# Side-chain replacements in a minibinder against a surface-anchored protein

The starting design is a helical minibinder of 72 residues that lays its second helix across strands and loops of its target, a surface-anchored protein. The target sequence may represent a single domain. Nothing here was tested at the bench: all structures and effects on binding are computed.

Target sequence: MTVSRRSLTVVGGLAAALSCASLATASAAAPTVLSTGHVDVVGVELTDGAFQIHVHDETSGVEYDPAEVVLAALPGSAYTVPGGGCHDFLGAPGDTVYRLPQTQNPELLWAGLSAHIDDGVLAGDAFTLSLESVTGPGDVSVYQDGLCAADARFFDSGDGIDGADVTELDAHSHVHANWAFTEPGSYTVSFTVSGTLADGSAVPAVTEDFTFSVAE

Starting design: MFKEYKEFMKKAKNDDEAQNEGAKFREDLPEYLYDNGFKDFKNLTKKEEEEIEKIFEKKFKKFIKEFKKKRQ

Folding the sequences together gives this model.
Amino acid sequence: MTVSRRSLTVVGGLAAALSCASLATASAAAPTVLSTGHVDVVGVELTDGAFQIHVHDETSGVEYDPAEVVLAALPGSAYTVPGGGCHDFLGAPGDTVYRLPQTQNPELLWAGLSAHIDDGVLAGDAFTLSLESVTGPGDVSVYQDGLCAADARFFDSGDGIDGADVTELDAHSHVHANWAFTEPGSYTVSFTVSGTLADGSAVPAVTEDFTFSVAE
Amino acid sequence: MFKEYKEFMKKAKNDDEAQNEGAKFREDLPEYLYDNGFKDFKNLTKKEEEEIEKIFEKKFKKFIKEFKKKRQ
Repeated sequence: MTVSRRSLTVVGGLAAALSCASLATASAAAPTVLSTGHVDVVGVELTDGAFQIHVHDETSGVEYDPAEVVLAALPGSAYTVPGGGCHDFLGAPGDTVYRLPQTQNPELLWAGLSAHIDDGVLAGDAFTLSLESVTGPGDVSVYQDGLCAADARFFDSGDGIDGADVTELDAHSHVHANWAFTEPGSYTVSFTVSGTLADGSAVPAVTEDFTFSVAE
Repeated sequence: MFKEYKEFMKKAKNDDEAQNEGAKFREDLPEYLYDNGFKDFKNLTKKEEEEIEKIFEKKFKKFIKEFKKKRQ
């Protein structure tokens, strides 16, 4: 017994009105703003042969997808560029920039870089972090204090993003640096993680975007 | 120069308190040196480098003593 199905054609103006209303509601959830506390901006793990990148809020123990978070450099991050020639990558002595400090300040983010990858997984127990791009009103520098901070930069977009904006990090590490922004406003900072397994094969590179709100 | 400080910070890479205290130790050093006549850190004379080394060693010895006391 074969059953033949007839196509039912429904002509109605009601269907057009309903489809328009349903499309207007697709809005993203508001991002979580992190403005204080101990936060690993780039937190790197390796799971099933693939890099995973999260923003890790150490104060709450929460890991975020980078797209869910805005990292705020509050107005209290205002910082006067020192003299002596070792901070000239930030601006002229006496200029104001916005700096998340390497040292903990409870009124500001204490921003870090971390990785939690077991010994023997990556070649040399290390991986590469690269500054891929900066979109925003100014430049971004990530550096540690030393006798001359210009010699202790991890990243500096102000001299152009190139091979100097690449650093090697230990596969099991947790470090803090100064994060300085030359202008207030909204930034998108992109980092790429890359590396080699202990057997010599490459891990697929992963790039993530991080949103900063500076003195807004 | 600054070998002992670099070793301290290397050992501290998974130790938030040590990283924070070590960074505080170094945060004020450039301003102190600037205020005490070292105006051009990129073009230091050998004599200036030796003076800075002595200042650093003295300050670092004090820092280590206080840091160890804090952790007792």

At one end of the interface, binder K13 forms a salt bridge with target D170, and binder K13, N14 and Q19 hydrogen-bond to the backbone of the target strand carrying H174. Along helix 2, binder D16 meets target H38 and W110, binder N20, A23 and K24 follow the target's Q102–Q104 loop, binder R26 reaches target G146, and binder E27 pairs with target R99. At the other end, binder Y34, F41 and K42 cover the target's G83–C86 loop. Binder F2 rests against target L147.

Each step makes a replacement in the binder and compares the result with the parent, the best design up to that point.

## 1. Q19W

Q19W leaves predicted affinity about the same and is not retained. In helix 2, the glutamine hydrogen-bonds to the backbone of target H174 and H176, whereas tryptophan lies against target Q102 and H176. Binder K13 also loses its backbone bond to target H174, and binder A23 its contact with target Q102. The added aromatic surface may roughly offset these losses.

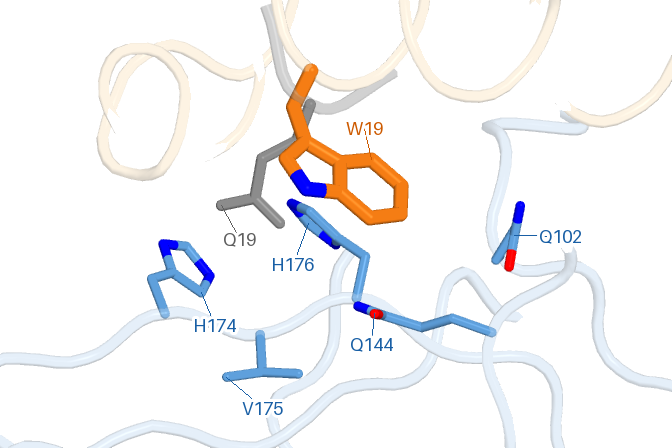
Q19W near target Q102, H174, V175 and H176, with the old side chain in gray, the new one in orange and target residues in blue. Here and below, any dashes link polar atoms that lie close in one sampled model; the text follows the consensus of the predictions, so the two can differ.

## 2. K39S

K39S is predicted to impair binding, so the parent stands. This loop lysine only grazes target G84, yet the serine variant cannot be placed reliably on the target. So marginal a contact does not explain the loss.

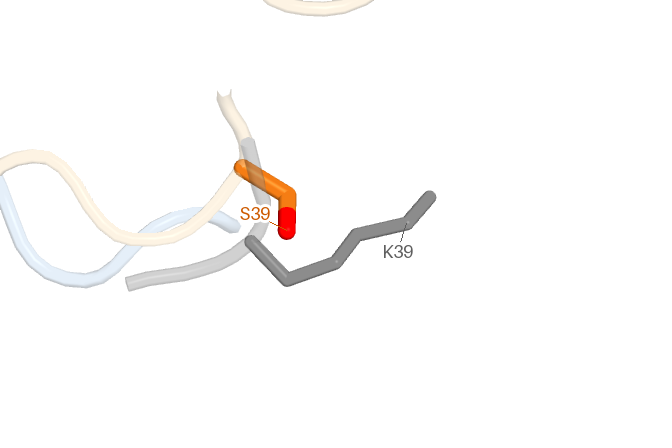
K39S, with no target residue near enough to be drawn.

## 3. F2Y

The calculation shows no clear preference for F2Y, and phenylalanine stays. Either ring, in the binder's N-terminal loop, sits against target L147, suggesting that the added hydroxyl contributes little. Elsewhere, the hydrogen bond from binder R26 shifts from the backbone of target G146 to that of D145.

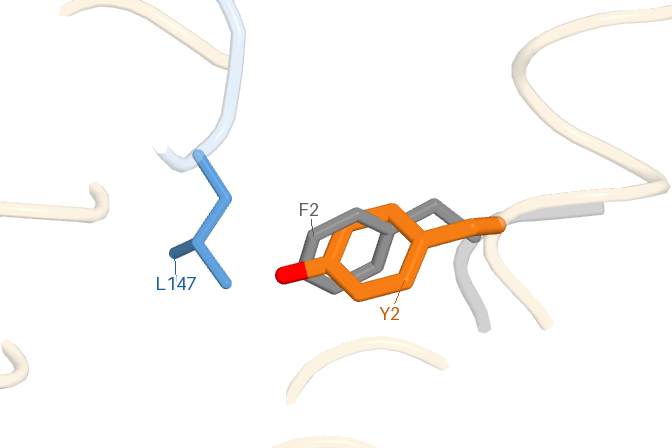
F2Y beside target L147.

## 4. D40Y

D40Y is expected to reduce affinity and is discarded. The aspartate lies in the loop after helix 2, at the margin of contact with target G84. With tyrosine, no dependable binding arrangement emerges. A bulky ring might disturb this binder loop, although the contacts do not establish a cause.

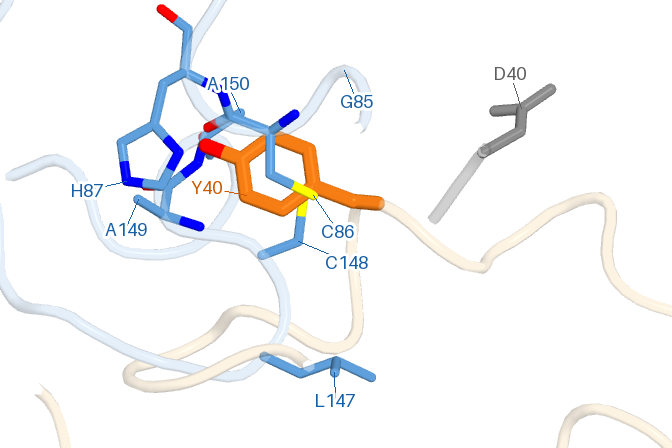
D40Y overlaid on the parent's pose, with target G85–H87 and L147–A150.

## 5. K42L

Predicted affinity falls with K42L, and lysine is kept. In the parent this loop residue lies against target G85; with leucine, the binder's position becomes uncertain. A branched, nonpolar side chain may be a poor substitute for a flexible, charged one at this end of the interface.

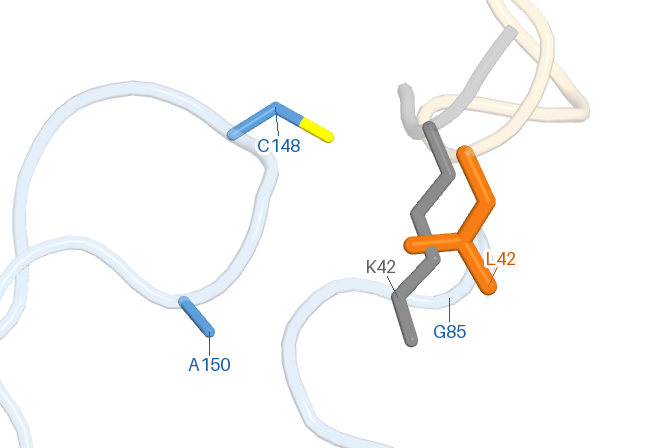
K42L with target G85, C148 and A150.

## 6. E27W

E27W is disfavored by the calculation and is not carried forward. The glutamate, in helix 2, forms a salt bridge with target R99 and a hydrogen bond with target T103. Tryptophan cannot supply the charge pairing, which plausibly contributes to the lack of a well-defined complex for this variant.

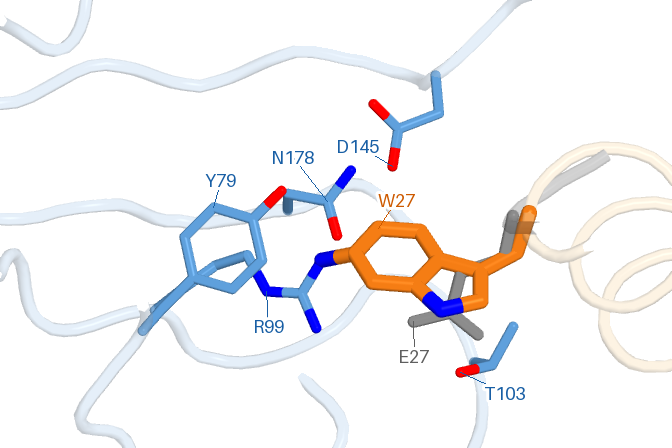
E27W among target Y79, R99, T103, D145 and N178.

## 7. P30L

P30L is predicted to improve binding, and the variant becomes the parent. Proline in helix 2 scarcely reaches target G146 and L147, whereas leucine settles against L147. Binder Q19 also gains contact with target V175, and binder R26 with target D145. Leucine offers a larger nonpolar surface and restores the backbone NH that proline lacks, so both better packing and a more regular helix may contribute.

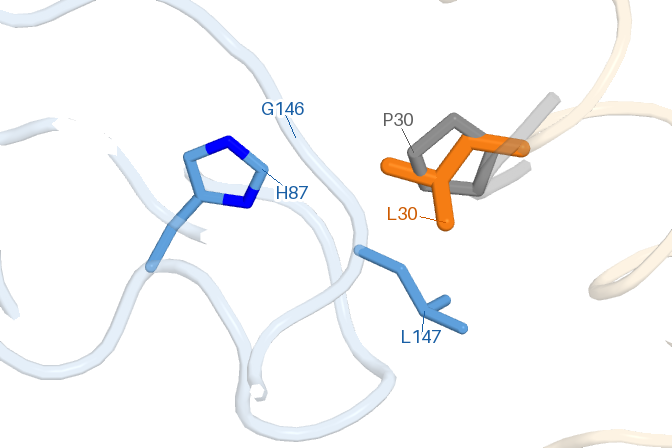
P30L with target H87, G146 and L147.

## 8. Y34Q

Y34Q is expected neither to help nor to hurt, leaving the parent unchanged. Tyrosine, late in helix 2, covers target G83 and G84, while glutamine hydrogen-bonds to the G83 backbone. Target L147 gains binder L29 as a neighbor but loses binder F2 and F41. The exposed backbone of this glycine-rich loop appears to accept either a flat ring or a polar partner.

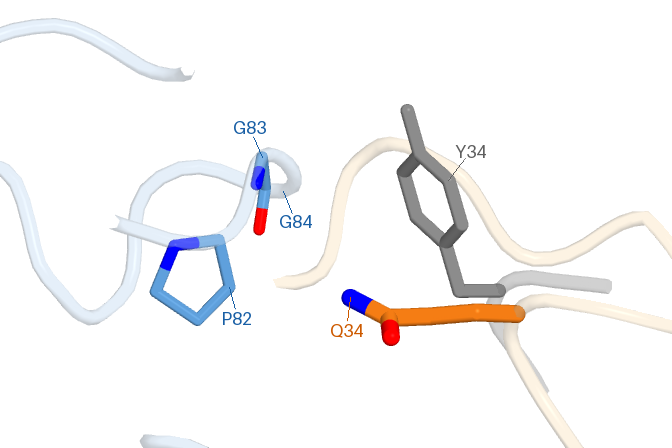
Y34Q beside target P82, G83 and G84.

## 9. D16E

With D16E, predicted affinity holds roughly level, and the replacement is not adopted. Aspartate, early in helix 2, hydrogen-bonds to target H38 and contacts target W110. The longer glutamate keeps the H38 bond and reaches target H174 and H176, bonding to and lying against both, but leaves W110.

Binder K13 loses its backbone bond to target H174, binder N14 parts from target S173, and binder F56 takes over from F2 at target L147. These gains and losses seem to cancel.

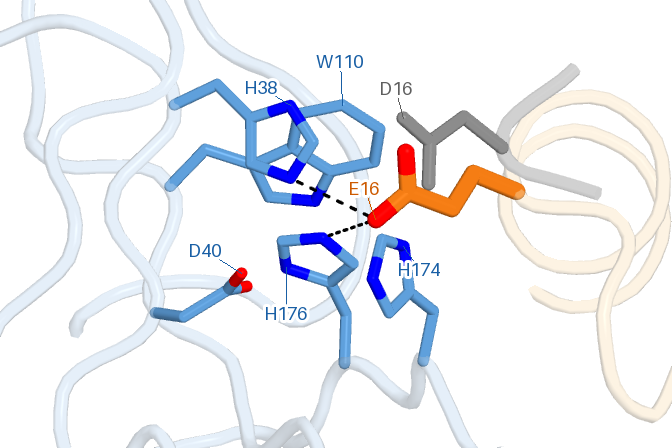
D16E with target H38, D40, W110, H174 and H176.

## 10. E27D

E27D is expected to hurt binding, so glutamate remains. The shorter aspartate hydrogen-bonds to target T103 but loses the salt bridge to target R99, while staying near the like charge of target D145. Together with step 6, this suggests that the position needs both a negative charge and enough length to reach the arginine.

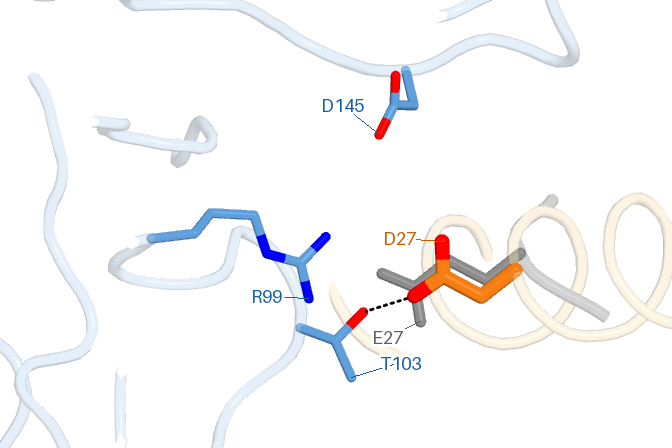
E27D with target R99, T103 and D145.

## 11. D28E

Predicted affinity rises with D28E, which joins P30L in the parent. Neither acid makes a persistent target contact from this position in helix 2. Elsewhere, binder F2 leaves target L147, binder K13 loses its backbone bond to target H174, and binder R26 no longer lies against target D145. These changes do not account for the gain. Glutamate's greater tendency to form helices is one possible cause.

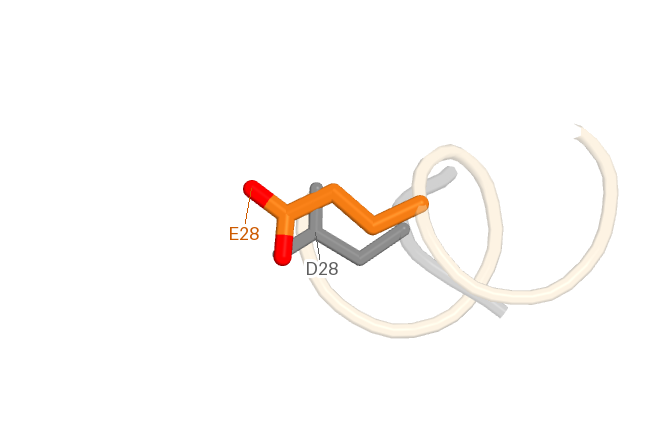
D28E, with no target residue within drawing range.

## 12. K42Y

The calculation strongly disfavors K42Y, and it is dropped. In the current parent, the loop lysine touches target G85 and also forms a salt bridge with target D88. The tyrosine variant has no trustworthy placement on the target. Both leucine and tyrosine remove the positive charge, which may matter near D88, although that salt bridge is not seen in every parent.

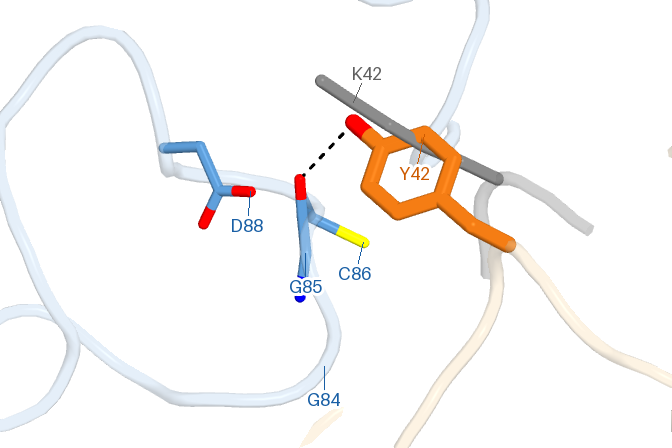
K42Y with target G84, G85, C86 and D88.

## 13. K54E

K54E makes little difference to predicted binding and is not kept. The position lies in helix 3, where neither residue engages the target consistently. That probably explains why even a charge reversal is tolerated.

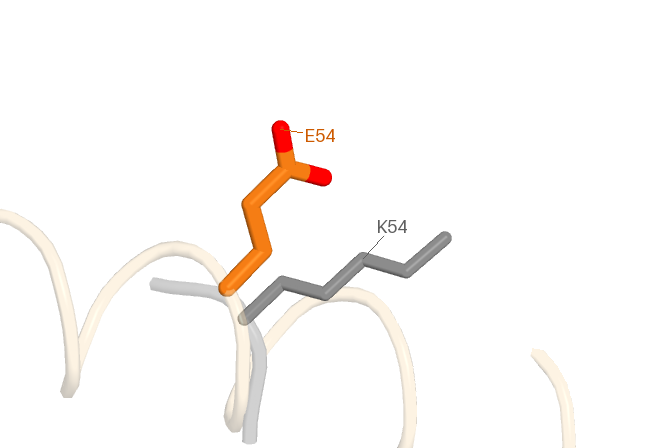
K54E, with no target residue close enough to show.

## 14. R26M

R26M is expected to enhance affinity substantially and is added to the parent. Arginine in helix 2 hydrogen-bonds to the backbone of target D145, whereas methionine fits against target D145 and G146. Binder M1 and F2 come into contact with target L147, and the backbone bond between binder K13 and target H174 returns.

Despite its aspartate, this target loop seems to suit a flexible, nonpolar partner. Methionine may cover it without the cost of stripping water from a charged group.

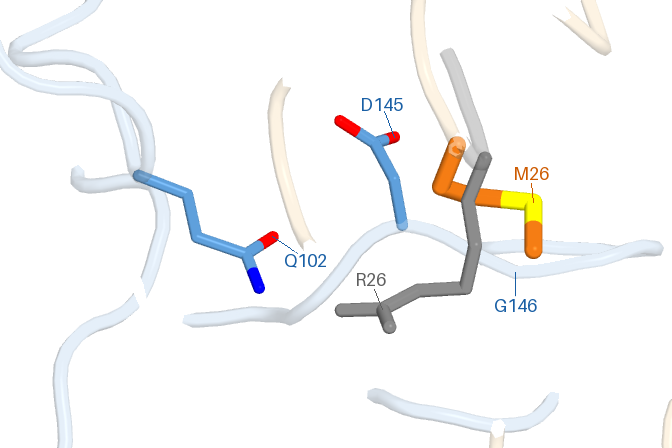
R26M with target Q102, D145 and G146.

## 15. D40N

D40N is essentially neutral in the calculation, and the parent is retained. Both loop residues only brush target G84. Read alongside step 4, this suggests that size or shape matters more than charge at binder position 40.

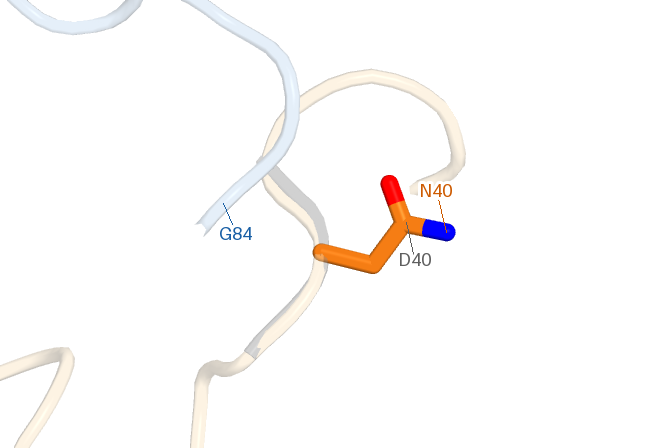
D40N beside target G84.

## 16. D16E

D16E, now made in a parent that also carries D28E/R26M, is predicted to impair binding severely and is rejected. Glutamate again adds hydrogen bonds to target H174 and H176, keeps target H38 and gives up target W110. This time its carboxylate also lies close to target D40, and repulsion may outweigh the added bonds. The contrast with step 9 shows that a replacement's predicted effect can depend on the rest of the binder.

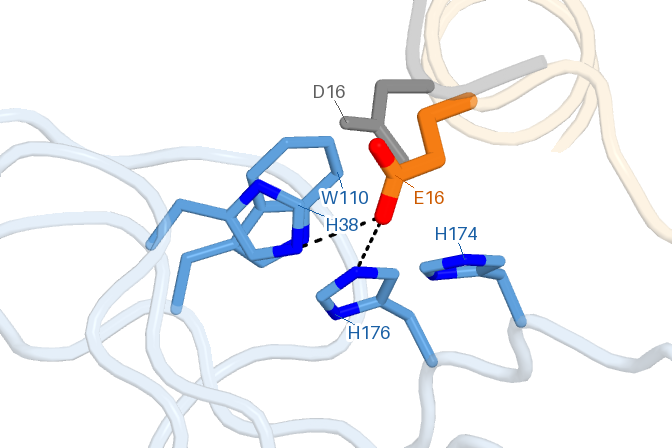
D16E with target H38, W110, H174 and H176.

## The resulting design and the target's preferences

The best design carries R26M/D28E/P30L. It is strongly favored over the starting design by the calculation, and its interface is predicted with confidence.

Final design: MFKEYKEFMKKAKNDDEAQNEGAKFMEELLEYLYDNGFKDFKNLTKKEEEEIEKIFEKKFKKFIKEFKKKRQ

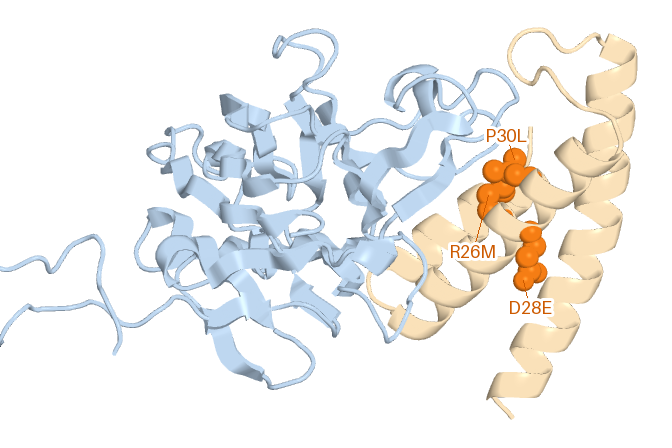
The whole final complex, with the target in pale blue, the binder in pale orange and the side chains changed by R26M/D28E/P30L as orange spheres.

The predictions favor nonpolar side chains facing the target's D145–L147 loop. Methionine at binder position 26 gives the largest predicted gain, and leucine in place of proline at 30 also helps. In the final complex, binder M26 covers target D145 and G146, binder L30 rests on G146, and binder M1, F2 and L44 gather around target L147. Glutamate is preferred to aspartate at binder position 28, perhaps for the sake of the helix.

In the polar part of the interface, side-chain length appears to matter. The predictions favor a short aspartate at binder position 16, against target H38 and W110, but a longer glutamate at 27, reaching target R99. Binder K13, N14, Q19 and N20 supply hydrogen bonds to the target backbone, while binder Y34, F41 and K42 hold the glycine-rich loop. Binder positions 2, 19, 34 and 54 tolerate the alternatives tried, without predicted benefit.

The calculation argues against lengthening binder D16 in the final design, shortening E27 or exchanging it for a bulky neutral residue. In the loop after helix 2, it favors keeping the lysines at 39 and 42, with a small polar residue at 40, and avoiding large hydrophobic or aromatic side chains at 40 and 42.